# A nanobody against an archaeal adenosyltransferase

The starting design is a 123-residue nanobody modelled against cob(I)yrinic acid a,c-diamide adenosyltransferase from Archaeoglobi. Structures and binding outcomes alike are computed predictions, not measurements. Residues are numbered sequentially along each chain, without an antibody scheme.

Target: MKPGWTRTLLGEAFKDSLVVECVGVVDEANAFVGVAKVFAKKEEVRKTLKEVQKRLFRVCEEFAMGRKVTEKELEWINSEIEKLESEVPKMKSFVILEKDPATAFLSAARAVVRRAERRAFTLYRNGFVSETSVEWLNRLSYLLYLLTLKEGEEFEEVHF

Starting design: QVQLVETGGGLVQAGGSLRLSCVASGGTFSLYRMGWFRQAPGKERDFVAGIRVSDGSTYYQDSVKGRFTISRDNAKNTVYLQMNSLKPEDTAVYYCKALNLRGGVPDLGLYVWGRGTLVTVSS

In silico complex, binder last:
């Protein structure tokens, strides 16, 4: 490839590949959230998971379509986190979170969201997306952890 | 498969106006998130304007606010970009992009680019 000519074409192909990868991981996370929602027994958890799926769409509008995530999106997720923090037990040891299909798929969704956050951070580092969108995904992984605690009642402690 | 066809590019003098059209086919138009991007020679492809087809809400890059208007015609499955007060720095290939959403759960792996239409703004 000739220098200069291919740099711009490679830059667009590179950006597209990073966007496609990030959107794909978010789509995967959304699917696991959906499964967890179907299995969740607590109505509050189901309602919050449905709203999470809608807001994952909103975040993808930034990645794919350029609609920047704003403080409004952060306000919603931080408010949900604050509410749940007041309602769930504080863990003092390592615990196994997975006890049923809902908690298992919530934990799977959380892991995939953490992978999506890493992909989004790469987009951010390259100047392609906002820091706010990465922060929103970071807060989502914590929200999913809190929803796992809310959905489950007893957890198996693990001593290392 | 979603397909996009852009038309309306051309040569125009600074201060002039031009309207781009993007006709979408394949899938349900009301579920699309659509937008215009542009790529000047030697530059990266940049966002210009976007529209959520379902409710018509719009959003714009700061450099085009007040000059450019994105709109839709659901009967024609078409999104428009009205470009007014054109400047030489608006010279670029303009691409239409669509994200196809399905039934309240988006198809995140299904977005598509158009082939682009050239806009040249002479001083």
């Amino acid at each position: 490839m000739k220098p200069g000519w291919t740099r711009t074409l490679l830059g667009e192909a590179f950006k597209d590949s990073l966007v496609v990868e990030c959107v794909g991981v978010v789509d995967e996370a959304n699917a696991f959230v959906g499964v967890a929602k179907v299995f969740a027994k607590k109505e509050e958890v189901r309602k919050t998971l449905k709203e999470v799926q809608k807001r994952l769409f909103r975040v993808c509008e930034e990645f794919a379509m350029g609609r920047k995530v704003t403080e409004k999106e952060l306000e919603w997720i931080n408010s949900e986190i604050e509410k749940l923090e007041s309602e769930v037990p504080k863990m003092k040891s390592f615990v196994i979170l997975e006890k049923d299909p809902a908690t298992a798929f919530l934990s799977a969704a959380r892991a995939v969201v953490r992978r999506a956050e890493r992909r989004a951070f790469t987009l951010y580092r390259n100047g392609f997306v906002s820091e706010t969108s990465v922060e929103w995904l970071n807060r989502l992984s914590y929200l999913l952890y809190l929803l796992t605690l809310k959905e489950g009642e007893e957890f198996e402690e693990v001593h290392f | 498969q979603v397909q996009l066809v852009e038309t309306g590019g051309g040569l125009v003098q600074a201060g002039g106006s031009l309207r781009l059209s993007c006709v979408a086919s394949g899938g349900t138009f009301s579920l699309y998130r659509m937008g215009w991007f542009r790529q000047a020679p030697g530059k990266e492809r940049d966002f210009v304007a976007g529209i959520r087809v379902s409710d018509g809400s719009t959003y714009y890059q700061d450099s085009v606010k007040g000059r450019f208007t994105i709109s839709r015609d659901n009967a024609k499955n078409t999104v428009y970009l009205q470009m007014n007060s054109l400047k030489p720095e608006d010279t670029a290939v303009y691409y239409c992009k669509a994200l196809n959403l399905r039934g309240g759960v988006p198809d995140l792996g299904l977005y598509v680019w158009g082939r682009g239409t050239l806009v040249t703004v002479s001083s």

The nanobody lies across a mostly helical surface. Its Phe37, Phe47, Tyr59, Lys97 and Leu99 gather around target Met65, while its Arg33 and Arg52 form salt bridges with target Glu61. Further along, binder Tyr111 rests on target Val19 and Val20. Each candidate is made from the template, the best design so far.

## CDR3 and its neighbouring loops

The first candidate, with proline in place of Gly104 and phenylalanine in place of Tyr111, likely beats the starting design on binding. Position 104 has no lasting target contact either way. Phe111 keeps target Val19 and Val20 and adds Asp16. A ring without a hydroxyl may suit this largely nonpolar spot, though either mutation could be responsible. Both enter the template.

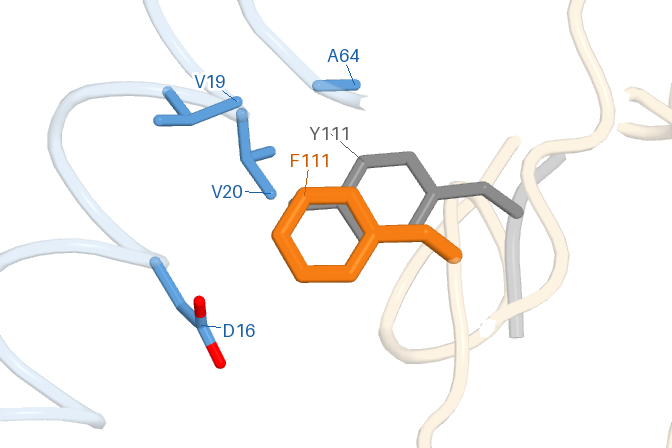
Phenylalanine in place of Tyr111 near target Asp16, Val19, Val20 and Ala64, with the old side chain gray, the new one orange and target residues blue. Throughout, dashed lines are the polar contacts of just the one model drawn; a bond that most other predictions lack is treated as absent in the text.

Glycine in place of Leu99, with phenylalanine in place of Leu101, appears to compromise predicted binding severely. Leu99 covers target Ala64 and Met65, which glycine cannot reach, and residue 101 leaves target Phe57 and Cys60 for Met65. The nanobody shifts, and new contacts from its Gln39 and Lys97 evidently fail to compensate. The template stays.

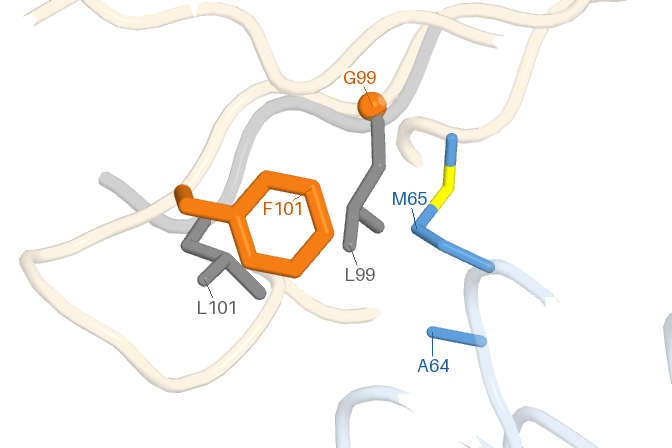
Glycine in place of Leu99 and phenylalanine in place of Leu101 near target Ala64 and Met65, with the old binder laid onto the new pose.

Methionine in place of Ser57, with lysine in place of Phe111, confers greatly diminished predicted binding. No reliable placement emerges, so the new contacts are unknown. Ser57 only grazes target Arg67, whereas Phe111 covers two target valines, making a charge at 111 the likelier problem.

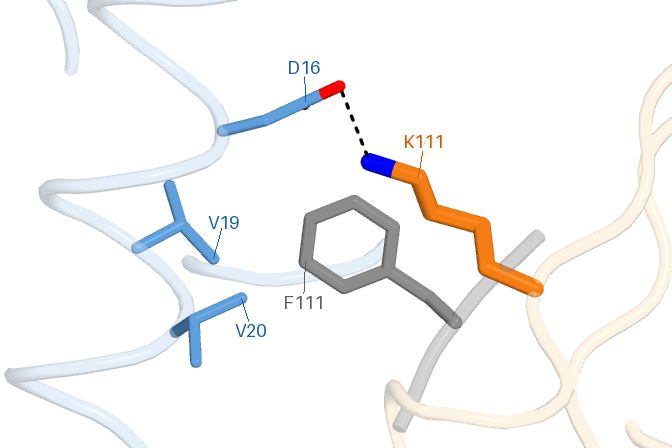
Lysine in place of Phe111, with target Asp16, Val19 and Val20.

Predicted affinity with leucine in place of Met34 and isoleucine in place of Arg102 turns out far lower. Either residue at 34 just brushes target Met65, and Ile102 lacks the arginine's contact with target Phe57. Other CDR3 residues gain contacts, however, so the size of the drop is not well explained.

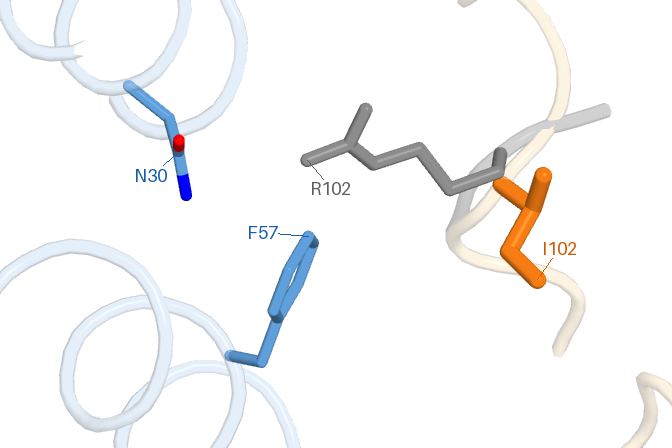
Isoleucine in place of Arg102, with target Asn30 and Phe57.

The next candidate carries lysine in place of Leu99 and phenylalanine in place of Leu101, and its predicted binding is much weaker than the template's. Its position on the target is uncertain. Lysine would bring a charge to the nonpolar target Ala64 and Met65, but both candidates that alter Leu99 so far also carry Phe101, so the effects cannot be separated.

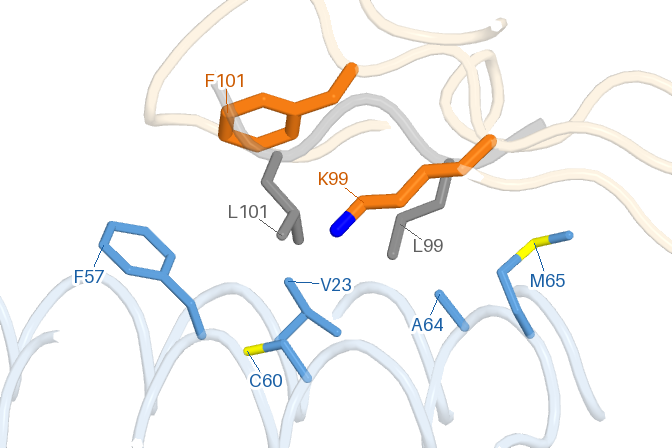
Lysine in place of Leu99 and phenylalanine in place of Leu101, with target Val23, Phe57, Cys60, Ala64 and Met65.

With phenylalanine in place of Tyr59 and lysine in place of Phe111, predicted binding deteriorates sharply. Again the model cannot settle on a pose. Tyr59 lies against target Met65 and Arg67, and phenylalanine retains a ring. Lys111 has now fared badly with two different partners, suggesting that the target's valines do not tolerate it.

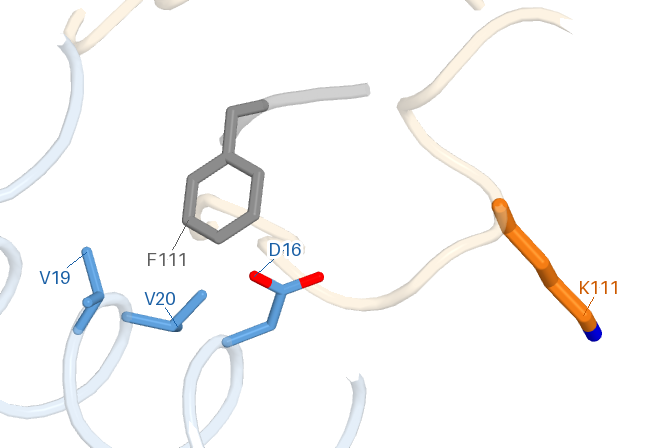
Lysine in place of Phe111 near target Asp16, Val19 and Val20, with the variant laid onto the earlier design's pose.

## Around target Glu61 and Met65

Against the template, leucine in place of Gly35 likely loses on binding by a wide margin. The glycine sits just within reach of target Met65, and the candidate has no dependable pose. This single mutation suggests there is no room for a bulky side chain, either at the interface or within the nanobody's fold.

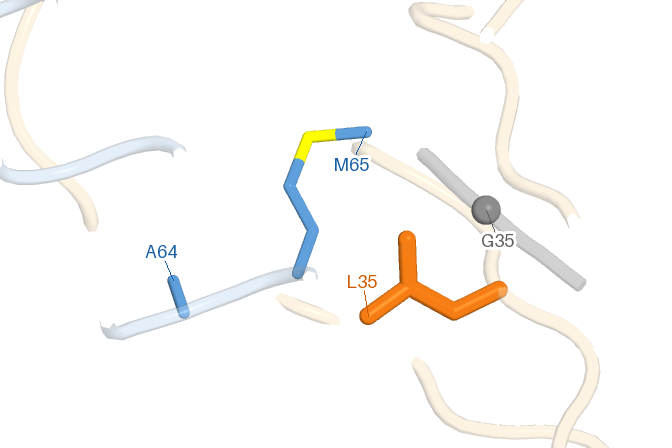
Leucine in place of Gly35, with target Ala64 and Met65.

Aspartate in place of Arg33, with leucine in place of Val105, appears to damage predicted binding badly. The salt bridge to target Glu61 gives way to two negative charges close together, and contacts with target Phe57 and Val19 are lost elsewhere. Residue 105 stays clear of the target, so repulsion is the more plausible cause.

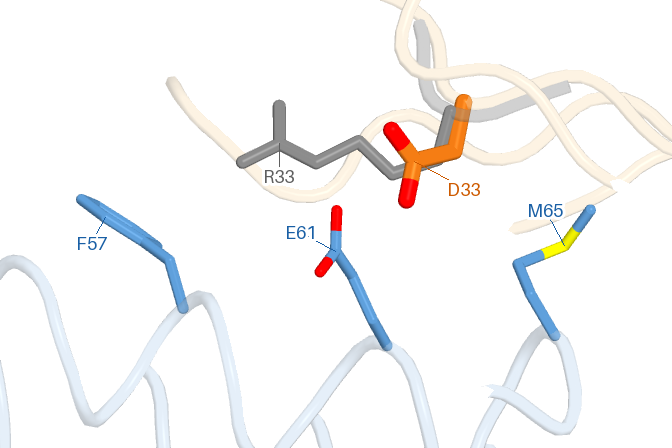
Aspartate in place of Arg33, with target Phe57, Glu61 and Met65.

Tryptophan in place of Tyr59, with glycine in place of Pro104, confers improved predicted binding. Tyrosine leans on target Met65 and Arg67; tryptophan spans Glu61 and Arg67 and hydrogen-bonds to the Met65 backbone. Its broad ring and NH donor offer a reasonable explanation, although the restored Gly104, still without a steady contact, may contribute. Both mutations are carried forward.

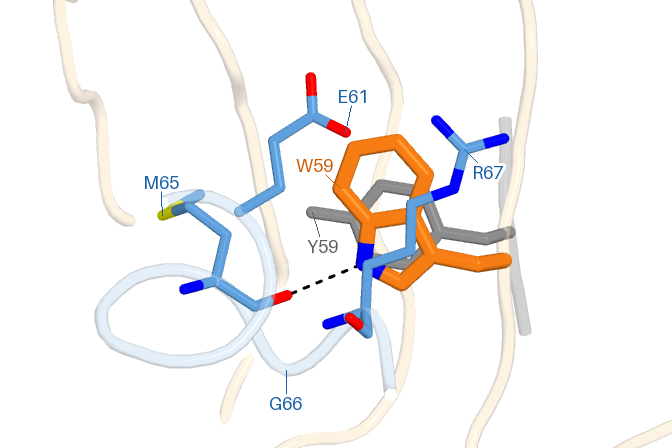
Tryptophan in place of Tyr59, with target Glu61, Met65, Gly66 and Arg67.

## The CDR3 loop and the CDR1–CDR2 face

Predicted affinity with leucine in place of Val105, this time alone, turns out higher. Neither side chain holds a target contact, so the effect is presumably indirect: binder Trp59 now also presses against target Met65, and binder Glu44 no longer sits near the like-charged target Glu12. Leu105 joins the template, and its gain here further implicates Asp33 in the earlier loss.

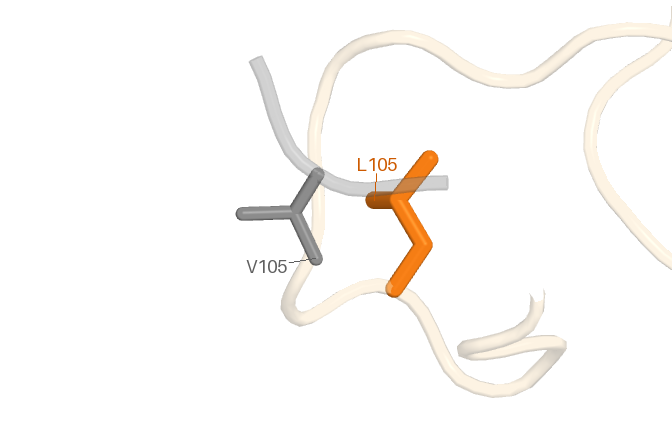
Leucine in place of Val105, with the old binder laid onto the new pose and no target residue close enough to draw.

The candidate with aspartate in place of Gly109 is predicted to bind on par with the template. Neither residue engages the target, which may be why the charge is tolerated. The template keeps glycine.

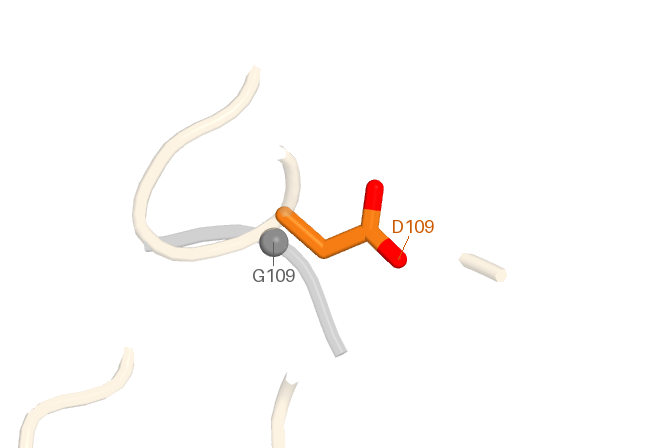
Aspartate in place of Gly109, with no target residue close enough to draw.

With tyrosine in place of Trp59 and isoleucine in place of Leu110, predicted binding deteriorates steeply. Tyrosine still meets target Met65 and Arg67 but lacks the backbone hydrogen bond. Isoleucine keeps target Val23 and loses Val20. Either loss could matter.

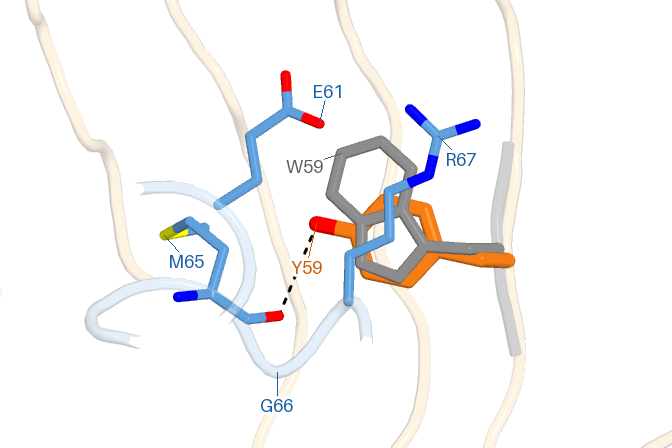
Tyrosine in place of Trp59, with target Glu61, Met65, Gly66 and Arg67.

Leucine in place of Arg33, with isoleucine in place of Leu99, likely ties with the template on binding. Leu33 gives up the salt bridge yet still touches target Glu61 and Met65, and Ile99 preserves the contacts with target Ala64 and Met65. Position 33 therefore seems able to manage without a positive charge. Neither mutation is kept.

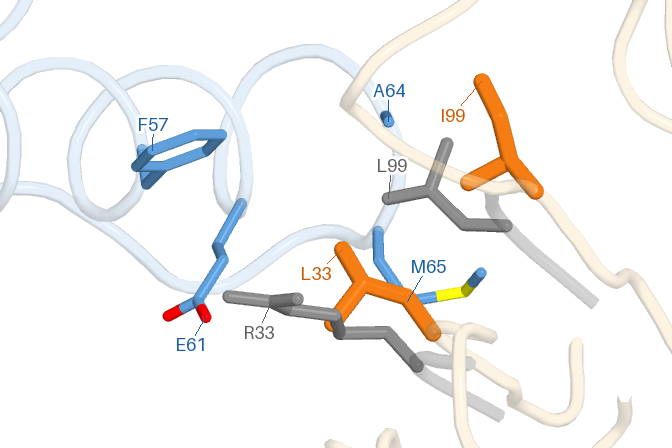
Leucine in place of Arg33 and isoleucine in place of Leu99, with target Phe57, Glu61, Ala64 and Met65.

Glycine in place of Pro106, with phenylalanine in place of Leu110, appears to boost predicted binding. Leucine touches target Val20 and Val23, while phenylalanine stretches over Val23, Gly24 and Asp27. Target Gly24 has no side chain, which may leave room for a flat ring. Gly106 makes no steady contact but could help the loop adjust. Both enter the template.

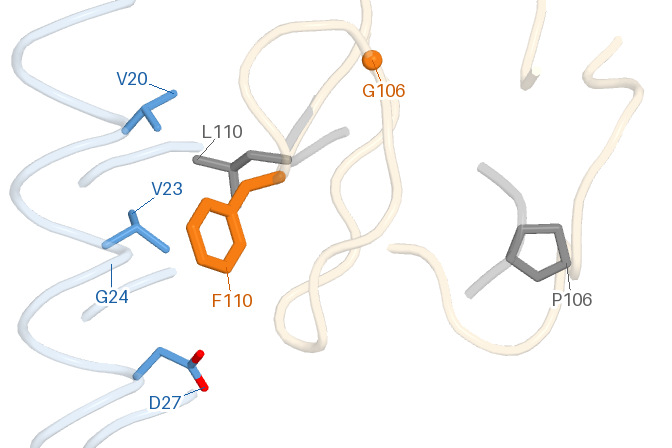
Glycine in place of Pro106 and phenylalanine in place of Leu110, with target Val20, Val23, Gly24 and Asp27.

Asparagine in place of Arg52, with tyrosine in place of Trp59, confers much poorer predicted binding. The salt bridge from 52 to target Glu61 and the hydrogen bond from 59 both disappear. The nanobody moves, and its CDR3 loses contacts with target Val23, Cys60 and Ala64. Removing two neighbouring polar anchors may let it slide.

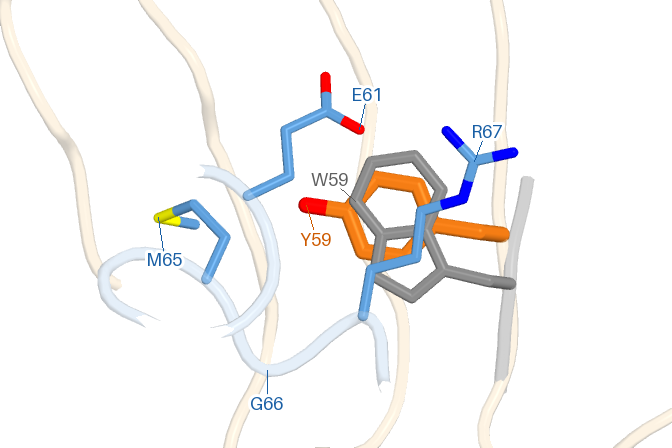
Tyrosine in place of Trp59, with target Glu61, Met65, Gly66 and Arg67.

Predicted affinity with leucine in place of Arg52 and arginine in place of Lys97 turns out far lower. Arg97 keeps the lysine's hydrogen bond to the target Ala64 backbone and its contact with Met65, but Leu52 no longer engages the target, and the pose shifts. The missing bridge to target Glu61 is the likelier cause, despite relief from the like-charged target Arg67.

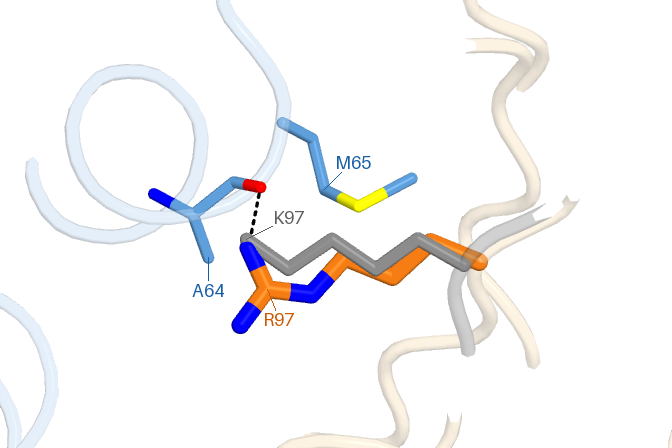
Arginine in place of Lys97, with target Ala64 and Met65.

## What the target wants

The best design differs from the start by Trp59, Leu105, Gly106, Phe110 and Phe111. It is predicted to bind far better, through a confidently modelled interface.

Final design: QVQLVETGGGLVQAGGSLRLSCVASGGTFSLYRMGWFRQAPGKERDFVAGIRVSDGSTWYQDSVKGRFTISRDNAKNTVYLQMNSLKPEDTAVYYCKALNLRGGLGDLGFFVWGRGTLVTVSS

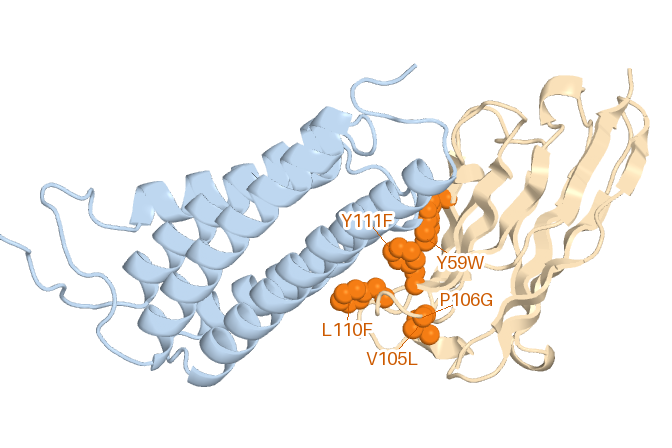
The whole final complex, with the target pale blue, the binder pale orange and side chains that differ from the start as orange spheres.

The predictions favor nonpolar cover around target Met65, supplied by binder Phe37, Phe47 and leucine or isoleucine at 99, with Leu101 against target Phe57 and Cys60. They favor binder phenylalanines at 110 and 111 along the target helix from Asp16 to Asp27. The preferred polar anchors are binder Arg52 to target Glu61, and Trp59 and Lys97 to the target backbone. Binder position 33 accepts arginine or leucine, and leucine at 105 seems to help indirectly.

The predictions disfavor bulk at binder position 35, a negative charge at 33 and lysine at 111. Candidates that replace Arg52, Leu101 or Arg102, or return Trp59 to tyrosine, also fare poorly, though each carries a second mutation, so those cautions are less certain.